User: How can a binder cover a helical surface where greasy methionines lie among acidic side chains that need water or a polar partner? The target is the PTS system mannose-specific EIIAB component from Eubacteriales.

Target sequence: MVGLLITGHGHFATGLGSSLKLITGNTENIAYVDFEADHSTDTLTENLNKAFDGLKGCDGVLVLSDLAGGSPFKCAVECKFAREDQAIEVIAGSNLPMLIEGSMMMGAFDSPLDMAESLIPTGKDYIIRFELAAHEDDTEEDGI

Starting 89-residue minibinder: QKKEKENRLKKAHRNLWAILKKNAKKNRGYVLMKEAQKDFKKKAKNDDDPDLINELGDEIVKKFPLDGKYGYFEFLQFLEELVQKKKAQ

Here is the predicted structure of the unmutated complex.
């Protein structure tokens, strides 16, 4: 079982959490840490450590953060290095498809790295632009 | 033993999920059930636990008819529920 920790600026974490709950009802082994306007990085780190402590029952934790190089990402990485007794991986650029897949596949993984490698392609693959695609070309196999 | 059963279910869960994910990527976020069923049967032939793969695959086909086109995330939810049900048996 790999636990999930969502963190980001403002209500990134709880905002995604509200969508996840609406779509799936999944709430177990998932923690949310918002980095709000009146929070210091010390407050953020304290909240991250509380969330990591709450997930110690899992085999590891995958962190889904909003922005690479932002404070939620940096503080989660610092927590990873300070918590040598807990398997932790950190992703940036997280989105709702990654969270949905992660929440439904948590029990199928023992390694947060293995889960991260699975979720990253999902996050990229489901960023699409609407197209009146060449659907007719896609169904034609006369192409050698 | 319960642990062995749970490990077999975990492996089957990942195997069927990987098939659904690959099919959906190929088909713009939709699973084509006729193609998915063929891949379930192919996986079962090469798996250590062909009966479990076939049992779970047949339940998926029963839920989502072969001539249909369904969204990837609908399958994820059903597959999770199916695996949890099998763990409780």
């Amino acid at each position: 079982m790999v636990g999930l920790l969502i963190t980001g600026h403002g209500h990134f974490a709880t905002g995604l959490g509200s969508s996840l709950k609406l779509i799936t009802g999944n709430t177990e082994n998932i923690a949310y840490v918002d980095f709000e306007a009146d929070h210091s990085t010390d407050t953020l780190t304290e909240n991250l450590n509380k969330a990591f402590d709450g997930l110690k029952g899992c085999d590891g934790v995958l962190v889904l953060s909003d922005l690479a190089g932002g404070s939620p990402f940096k503080c989660a990485v610092e927590c990873k290095f300070a918590r040598e007794d807990q398997a932790i991986e950190v992703i940036a650029g997280s989105n709702l498809p990654m969270l949905i897949e992660g929440s439904m596949m948590m029990g199928a993984f023992d390694s947060p790295l293995d889960m991260a490698e699975s979720l990253i392609p999902t996050g990229k693959d489901y960023i699409i632009r609407f197209e009146l695609a060449a659907h007719e070309d896609d169904t034609e196999e006369d192409g050698i | 033993q319960k642990k062995e059963k749970e490990n077999r279910l975990k492996k089957a869960h990942r195997n069927l999920w990987a098939i659904l994910k690959k099919n959906a990527k190929k088909n713009r976020g939709y699973v084509l059930m006729k193609e998915a069923q063929k891949d379930f049967k192919k996986k079962a032939k090469n798996d250590d636990d062909p009966d479990l793969i076939n049992e779970l695959g047949d339940e998926i086909v029963k839920k989502f008819p072969l001539d249909g086109k369904y969204g990837y995330f609908e399958f994820l939810q059903f597959l999770e529920e199916l695996v949890q049900k099998k763990k409780a048996q």

Reply: It has to combine nonpolar packing with polar pairing, here mainly through its helices 1 and 4. Every structure and outcome that follows is a computed prediction rather than a measurement. Each variant is built on, and compared with, the template, meaning the best design so far.

User: What does K10H do in helix 1?

Reply: Binder K10 rests against target A108 and forms a salt bridge with D110. The substitution is predicted to be damaging. The binder cannot be placed reliably, perhaps because the shorter, mostly neutral histidine cannot sustain that charge pair.

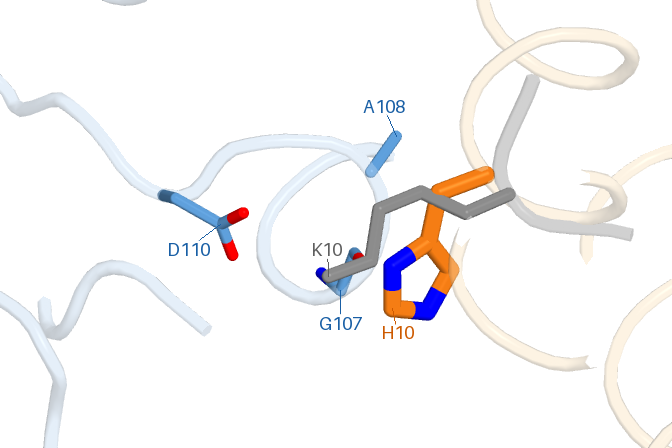
K10H, with the old side chain gray, the new one orange, and target G107, A108 and D110 blue. Each close-up shows one of several predicted models, with close polar atoms joined by dashes; the description keeps to bonds found in a majority of the models.

User: And L76F, in helix 4?

Reply: The leucine touches target E101 and M104. Phenylalanine is predicted to be tolerated, leaving the template unchanged. It also reaches target I100, but contacts elsewhere come and go, possibly cancelling out.

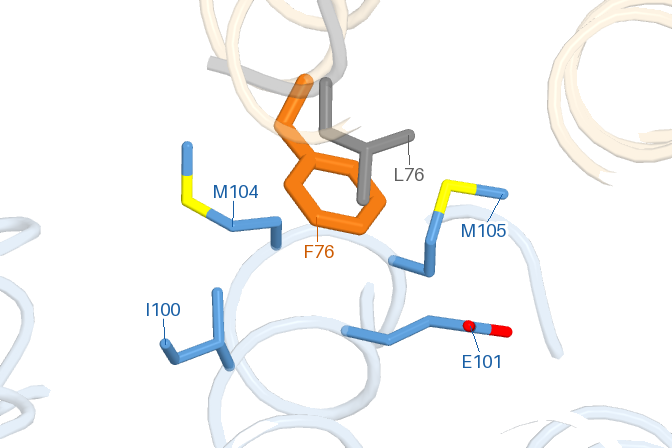
L76F beside target I100, E101, M104 and M105.

User: What about Q77K?

Reply: Binder Q77 lies against target M104. Lysine brings a predicted gain and enters the template. It touches the same methionine, so the contacts offer no explanation, though positive charge may suit this acidic target.

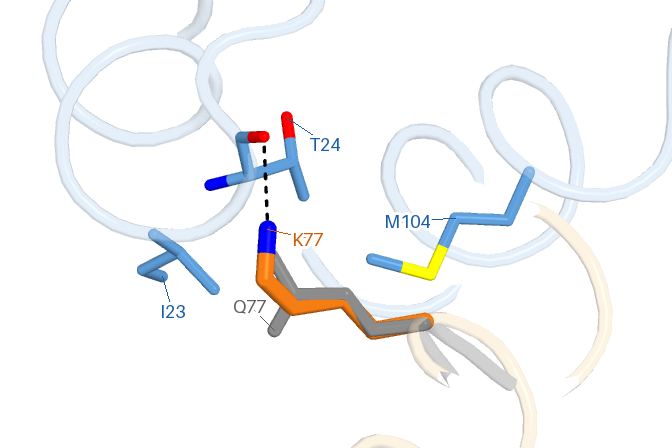
Q77K with target I23, T24 and M104.

User: How does H13F fare?

Reply: The histidine, in helix 1, contacts target M105 and A108. This variant is a predicted loss. Phenylalanine keeps both partners, but binder R14 loses target D114 and binder W17 loses target S118, suggesting that the larger ring disturbs its neighbours.

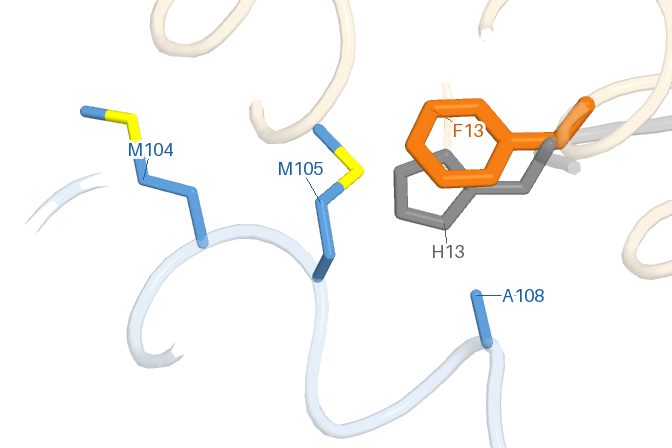
H13F near target M104, M105 and A108.

User: What happens with R28L?

Reply: This loop arginine pairs with target D138 in the starting design but has no stable partner in the template. Leucine is predicted to be damaging. It finds no partner either, and the cause is unclear.

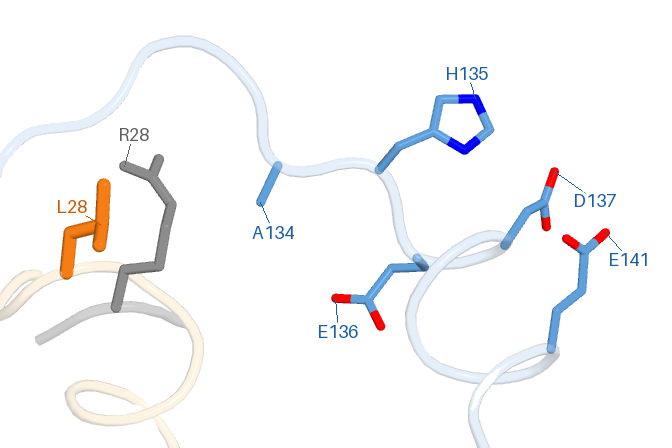
R28L with target A134, H135, E136, D137 and E141.

User: And E80S?

Reply: Binder E80, in helix 4, leans on target M104. The predicted outcome is unchanged, as is the template. Serine only grazes the methionine, which suggests that the glutamate contributes little.

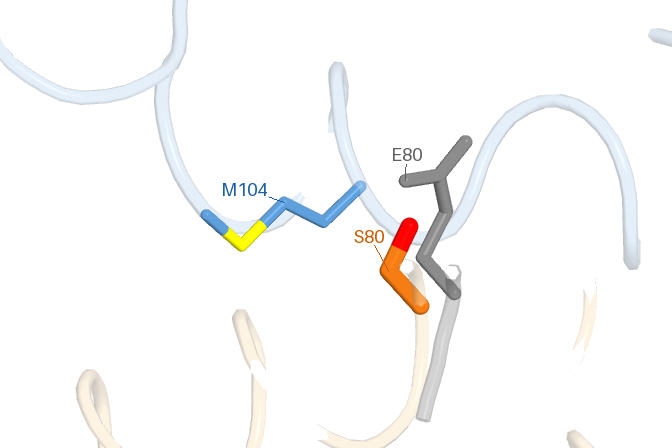
E80S beside target M104.

User: What about Y30N, in strand 1?

Reply: The tyrosine has no lasting target contact. Asparagine is predicted to be tolerated but is not kept. It also stays unengaged, and the bridge from binder R14 to target D114 disappears at no evident cost.

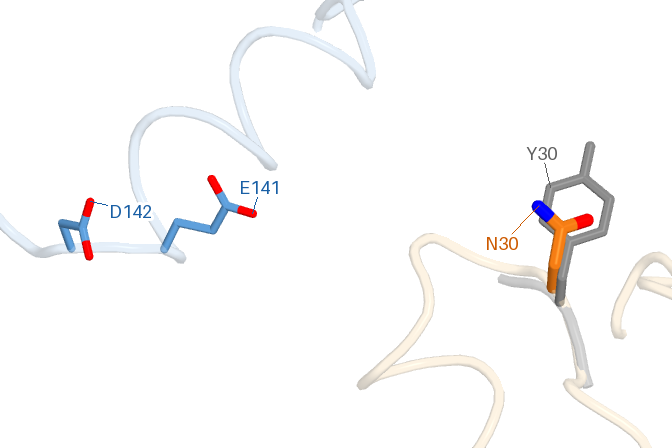
Y30N near target E141 and D142.

User: And Y30H?

Reply: Replacing the same unengaged tyrosine gives neither a predicted gain nor a loss. Histidine makes no persistent contact, as would fit a peripheral position.

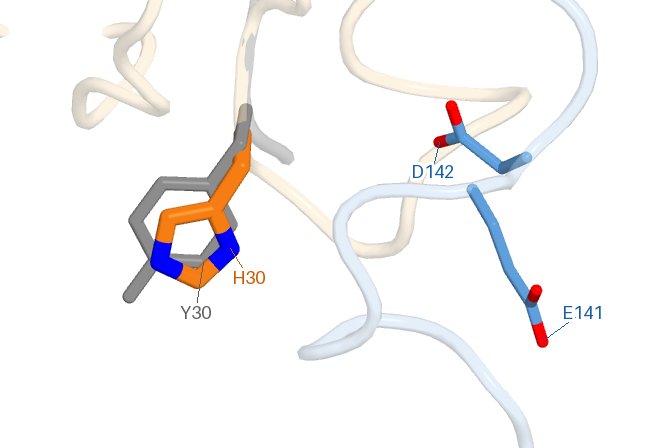
Y30H near target E141 and D142.

User: What does K21R do?

Reply: Binder K21, in helix 1, forms a salt bridge with target E101 and hydrogen bonds with S118 and T122. Arginine produces a predicted loss. On the target it keeps T122 but trades E101 and S118 for P121 and D125. The longer side chain apparently delivers its charge to a less useful place.

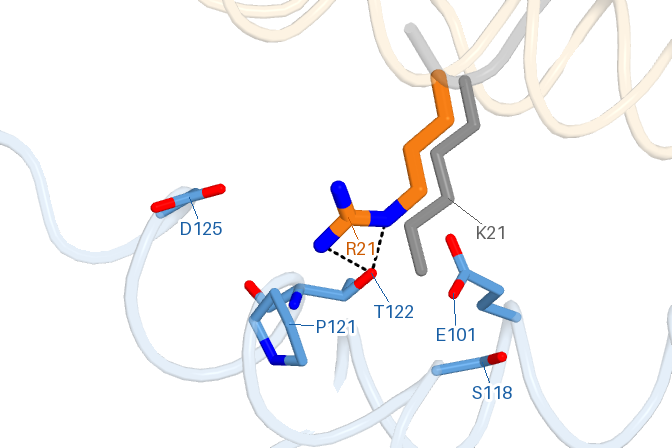
K21R among target E101, S118, P121, T122 and D125.

User: How about Y30K?

Reply: The template still has the tyrosine, without a regular partner. Lysine is predicted to be tolerated and is not carried forward. It gains a salt bridge with target D142, probably worth little so near the potentially mobile chain end.

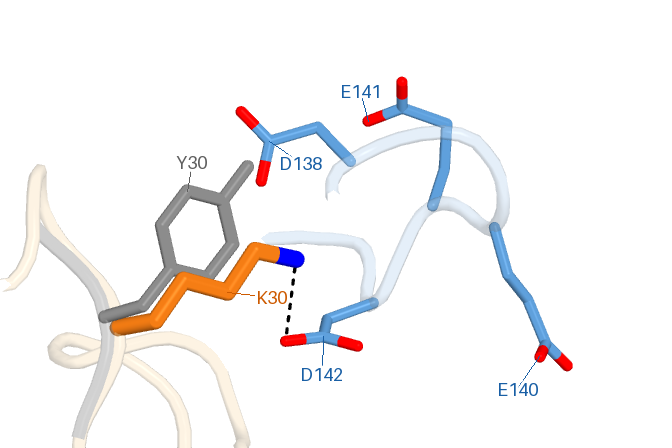
Y30K with target D138, E140, E141 and D142.

User: And R14P?

Reply: Binder R14 lies over target A108 and F109 and pairs with D114. The predicted loss is large, and no dependable binding arrangement emerges. Proline lacks the backbone hydrogen a helix needs, so it probably distorts helix 1 besides removing those contacts.

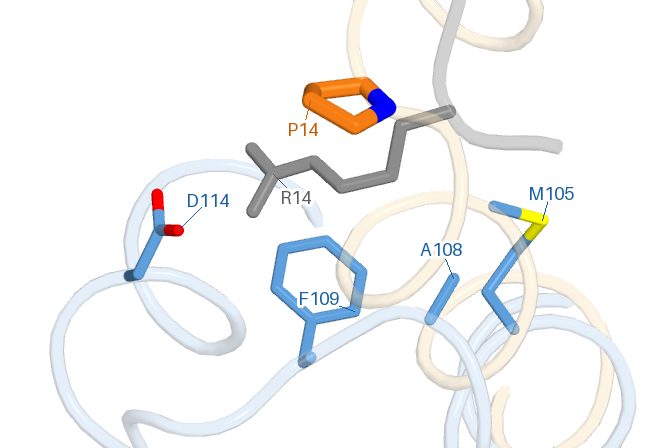
R14P laid onto the template's pose, with target M105, A108, F109 and D114.

User: What comes of R28S?

Reply: The loop arginine has no firm hold on the target. Serine is predicted to be tolerated, and the template stays. It just brushes target H135. Since arginine can go, the earlier loss may reflect something about leucine itself.

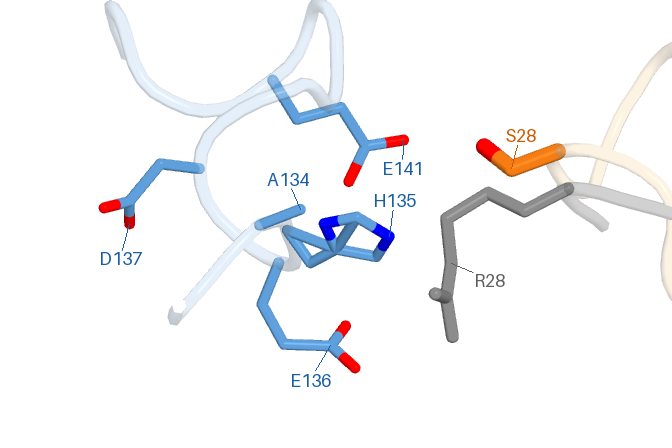
R28S with target A134, H135, E136, D137 and E141.

User: What about W17Y?

Reply: The tryptophan, in helix 1, covers target M105, F109 and S118. Tyrosine is predicted to be advantageous and joins Q77K in the template. It retains target M105 and F109 and hydrogen bonds to E101, which binder Y72 now also rests against. A ring tipped with a hydroxyl seems to suit this boundary between greasy and charged surface.

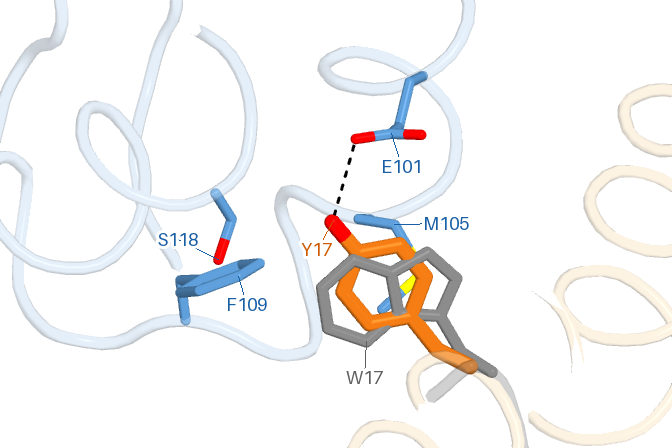
W17Y among target E101, M105, F109 and S118.

User: And E80F?

Reply: The glutamate sits against target M104. Phenylalanine gives a predicted gain, making the template W17Y/Q77K/E80F. It meets the same methionine, whose sulfur and nonpolar carbons plausibly suit an aromatic ring better than glutamate or serine.

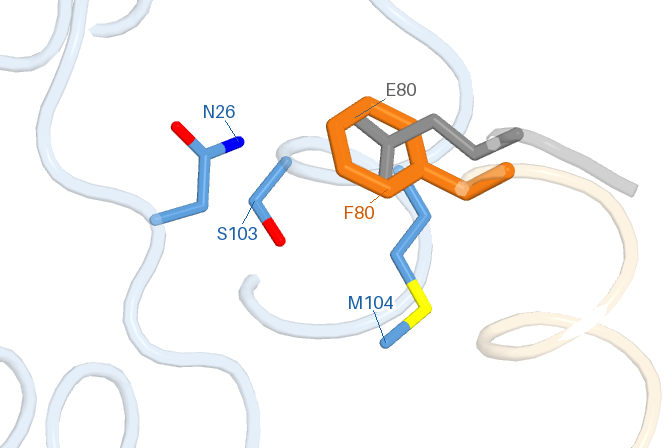
E80F with target N26, S103 and M104.

User: How does Y17K fare?

Reply: Binder Y17 touches target M105 and F109 and hydrogen bonds to E101. Lysine is predicted to be strongly damaging. It bonds to target E101 and S118 but gives up F109, while binder K21 shifts from target E101 to D125. The lysines likely compete for one carboxylate, on top of the lost aromatic packing.

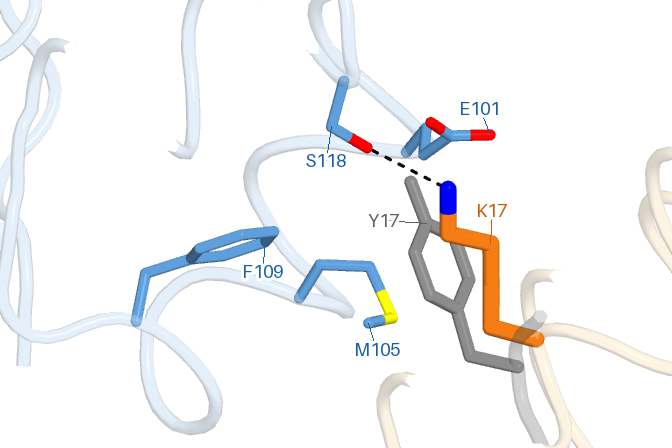
Y17K among target E101, M105, F109 and S118.

User: What about K21A?

Reply: This lysine links target E101, T122 and the S118 backbone. A large predicted loss follows. Alanine holds none of them, and binder K25 loses its salt bridge with target D125, suggesting that binder K21 anchors this stretch of helix.

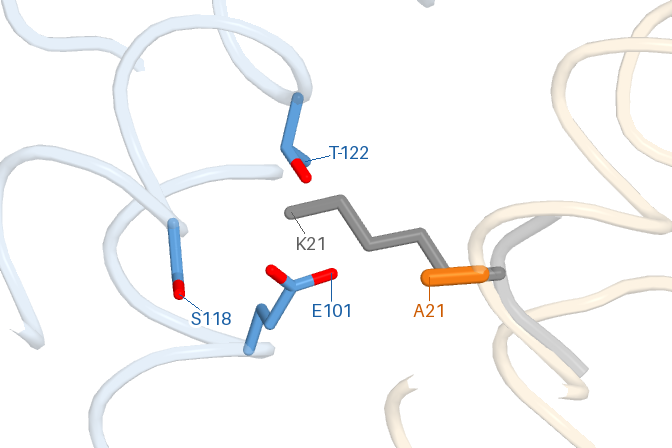
K21A with target E101, S118 and T122.

User: And H13M?

Reply: The histidine lies against target M105 and A108. Methionine is predicted to be damaging. It preserves those contacts, while binder L76 loses target M104 and binder F73 gains target T122. As with phenylalanine here, a different shape may unsettle the surrounding fit.

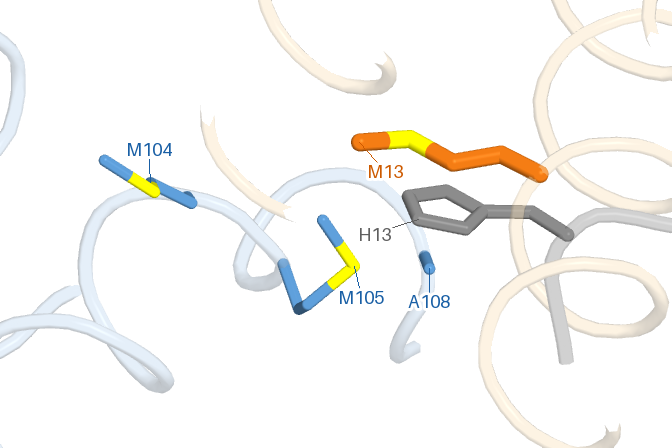
H13M near target M104, M105 and A108.

User: What does L76Y do?

Reply: Binder L76 now nestles among target E101, M104 and M105. Tyrosine causes a large predicted loss. It keeps only M104, and binder Y72, F73 and K77 lose interactions with target E101, Y126 and I23, respectively. Phenylalanine is tolerated, albeit in an earlier template, so the hydroxyl may be what fits poorly.

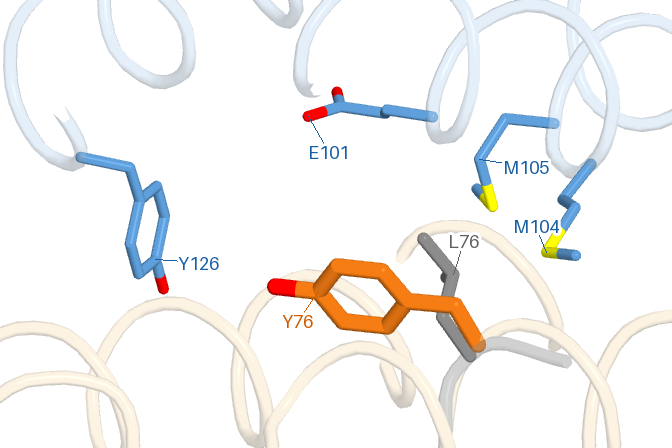
L76Y with target E101, M104, M105 and Y126.

User: And R14K?

Reply: The arginine contacts target A108 and F109 and bridges to D114. Lysine is predicted to be tolerated, without displacing the template. It retains only F109, suggesting that the bridge is dispensable while the helix stays intact.

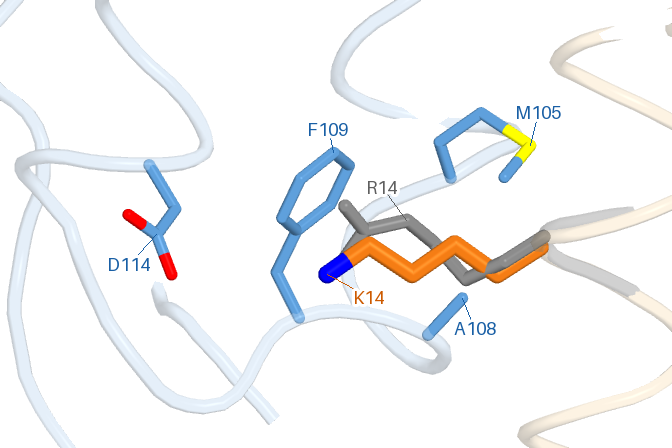
R14K beside target M105, A108, F109 and D114.

User: Which design comes out best?

Reply: It is W17Y/Q77K/E80F, a large predicted gain over the start, with a confidently modelled interface.

Its sequence: QKKEKENRLKKAHRNLYAILKKNAKKNRGYVLMKEAQKDFKKKAKNDDDPDLINELGDEIVKKFPLDGKYGYFEFLKFLFELVQKKKAQ

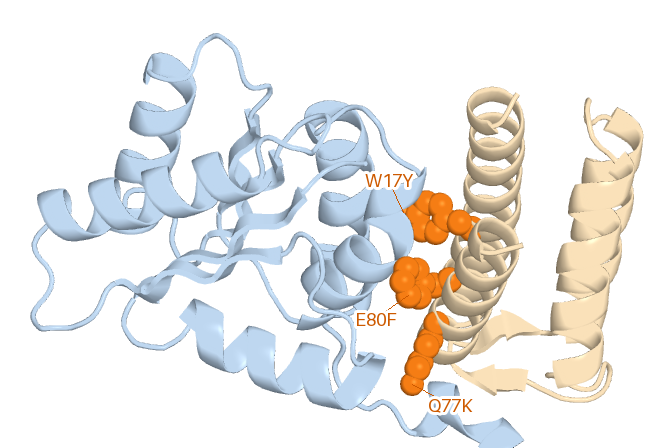
The whole final complex, with the target pale blue, the binder pale orange, and the W17Y/Q77K/E80F side chains as orange spheres.

User: What does this target want from a binder?

Reply: On binder helix 1, the predictions favor tyrosine at 17, spanning target M105, F109 and E101, and lysine at 21, reaching target E101, S118 and T122. They prefer lysine to histidine at binder position 10, keep histidine at 13, and accept arginine or lysine at 14.

On helix 4, they favor surrounding target M104 with leucine at 76, lysine at 77 and phenylalanine at 80. Binder K25, Y72 and F73 also make contacts, but no variant tests them, while position 30 accepts every replacement tried.

They argue against proline at binder position 14, phenylalanine or methionine at 13, lysine at 17, arginine or alanine at 21, leucine at 28 and tyrosine at 76. Overall, they favor nonpolar cover for the target's methionines, with polar groups placed to meet its E101 without displacing one another.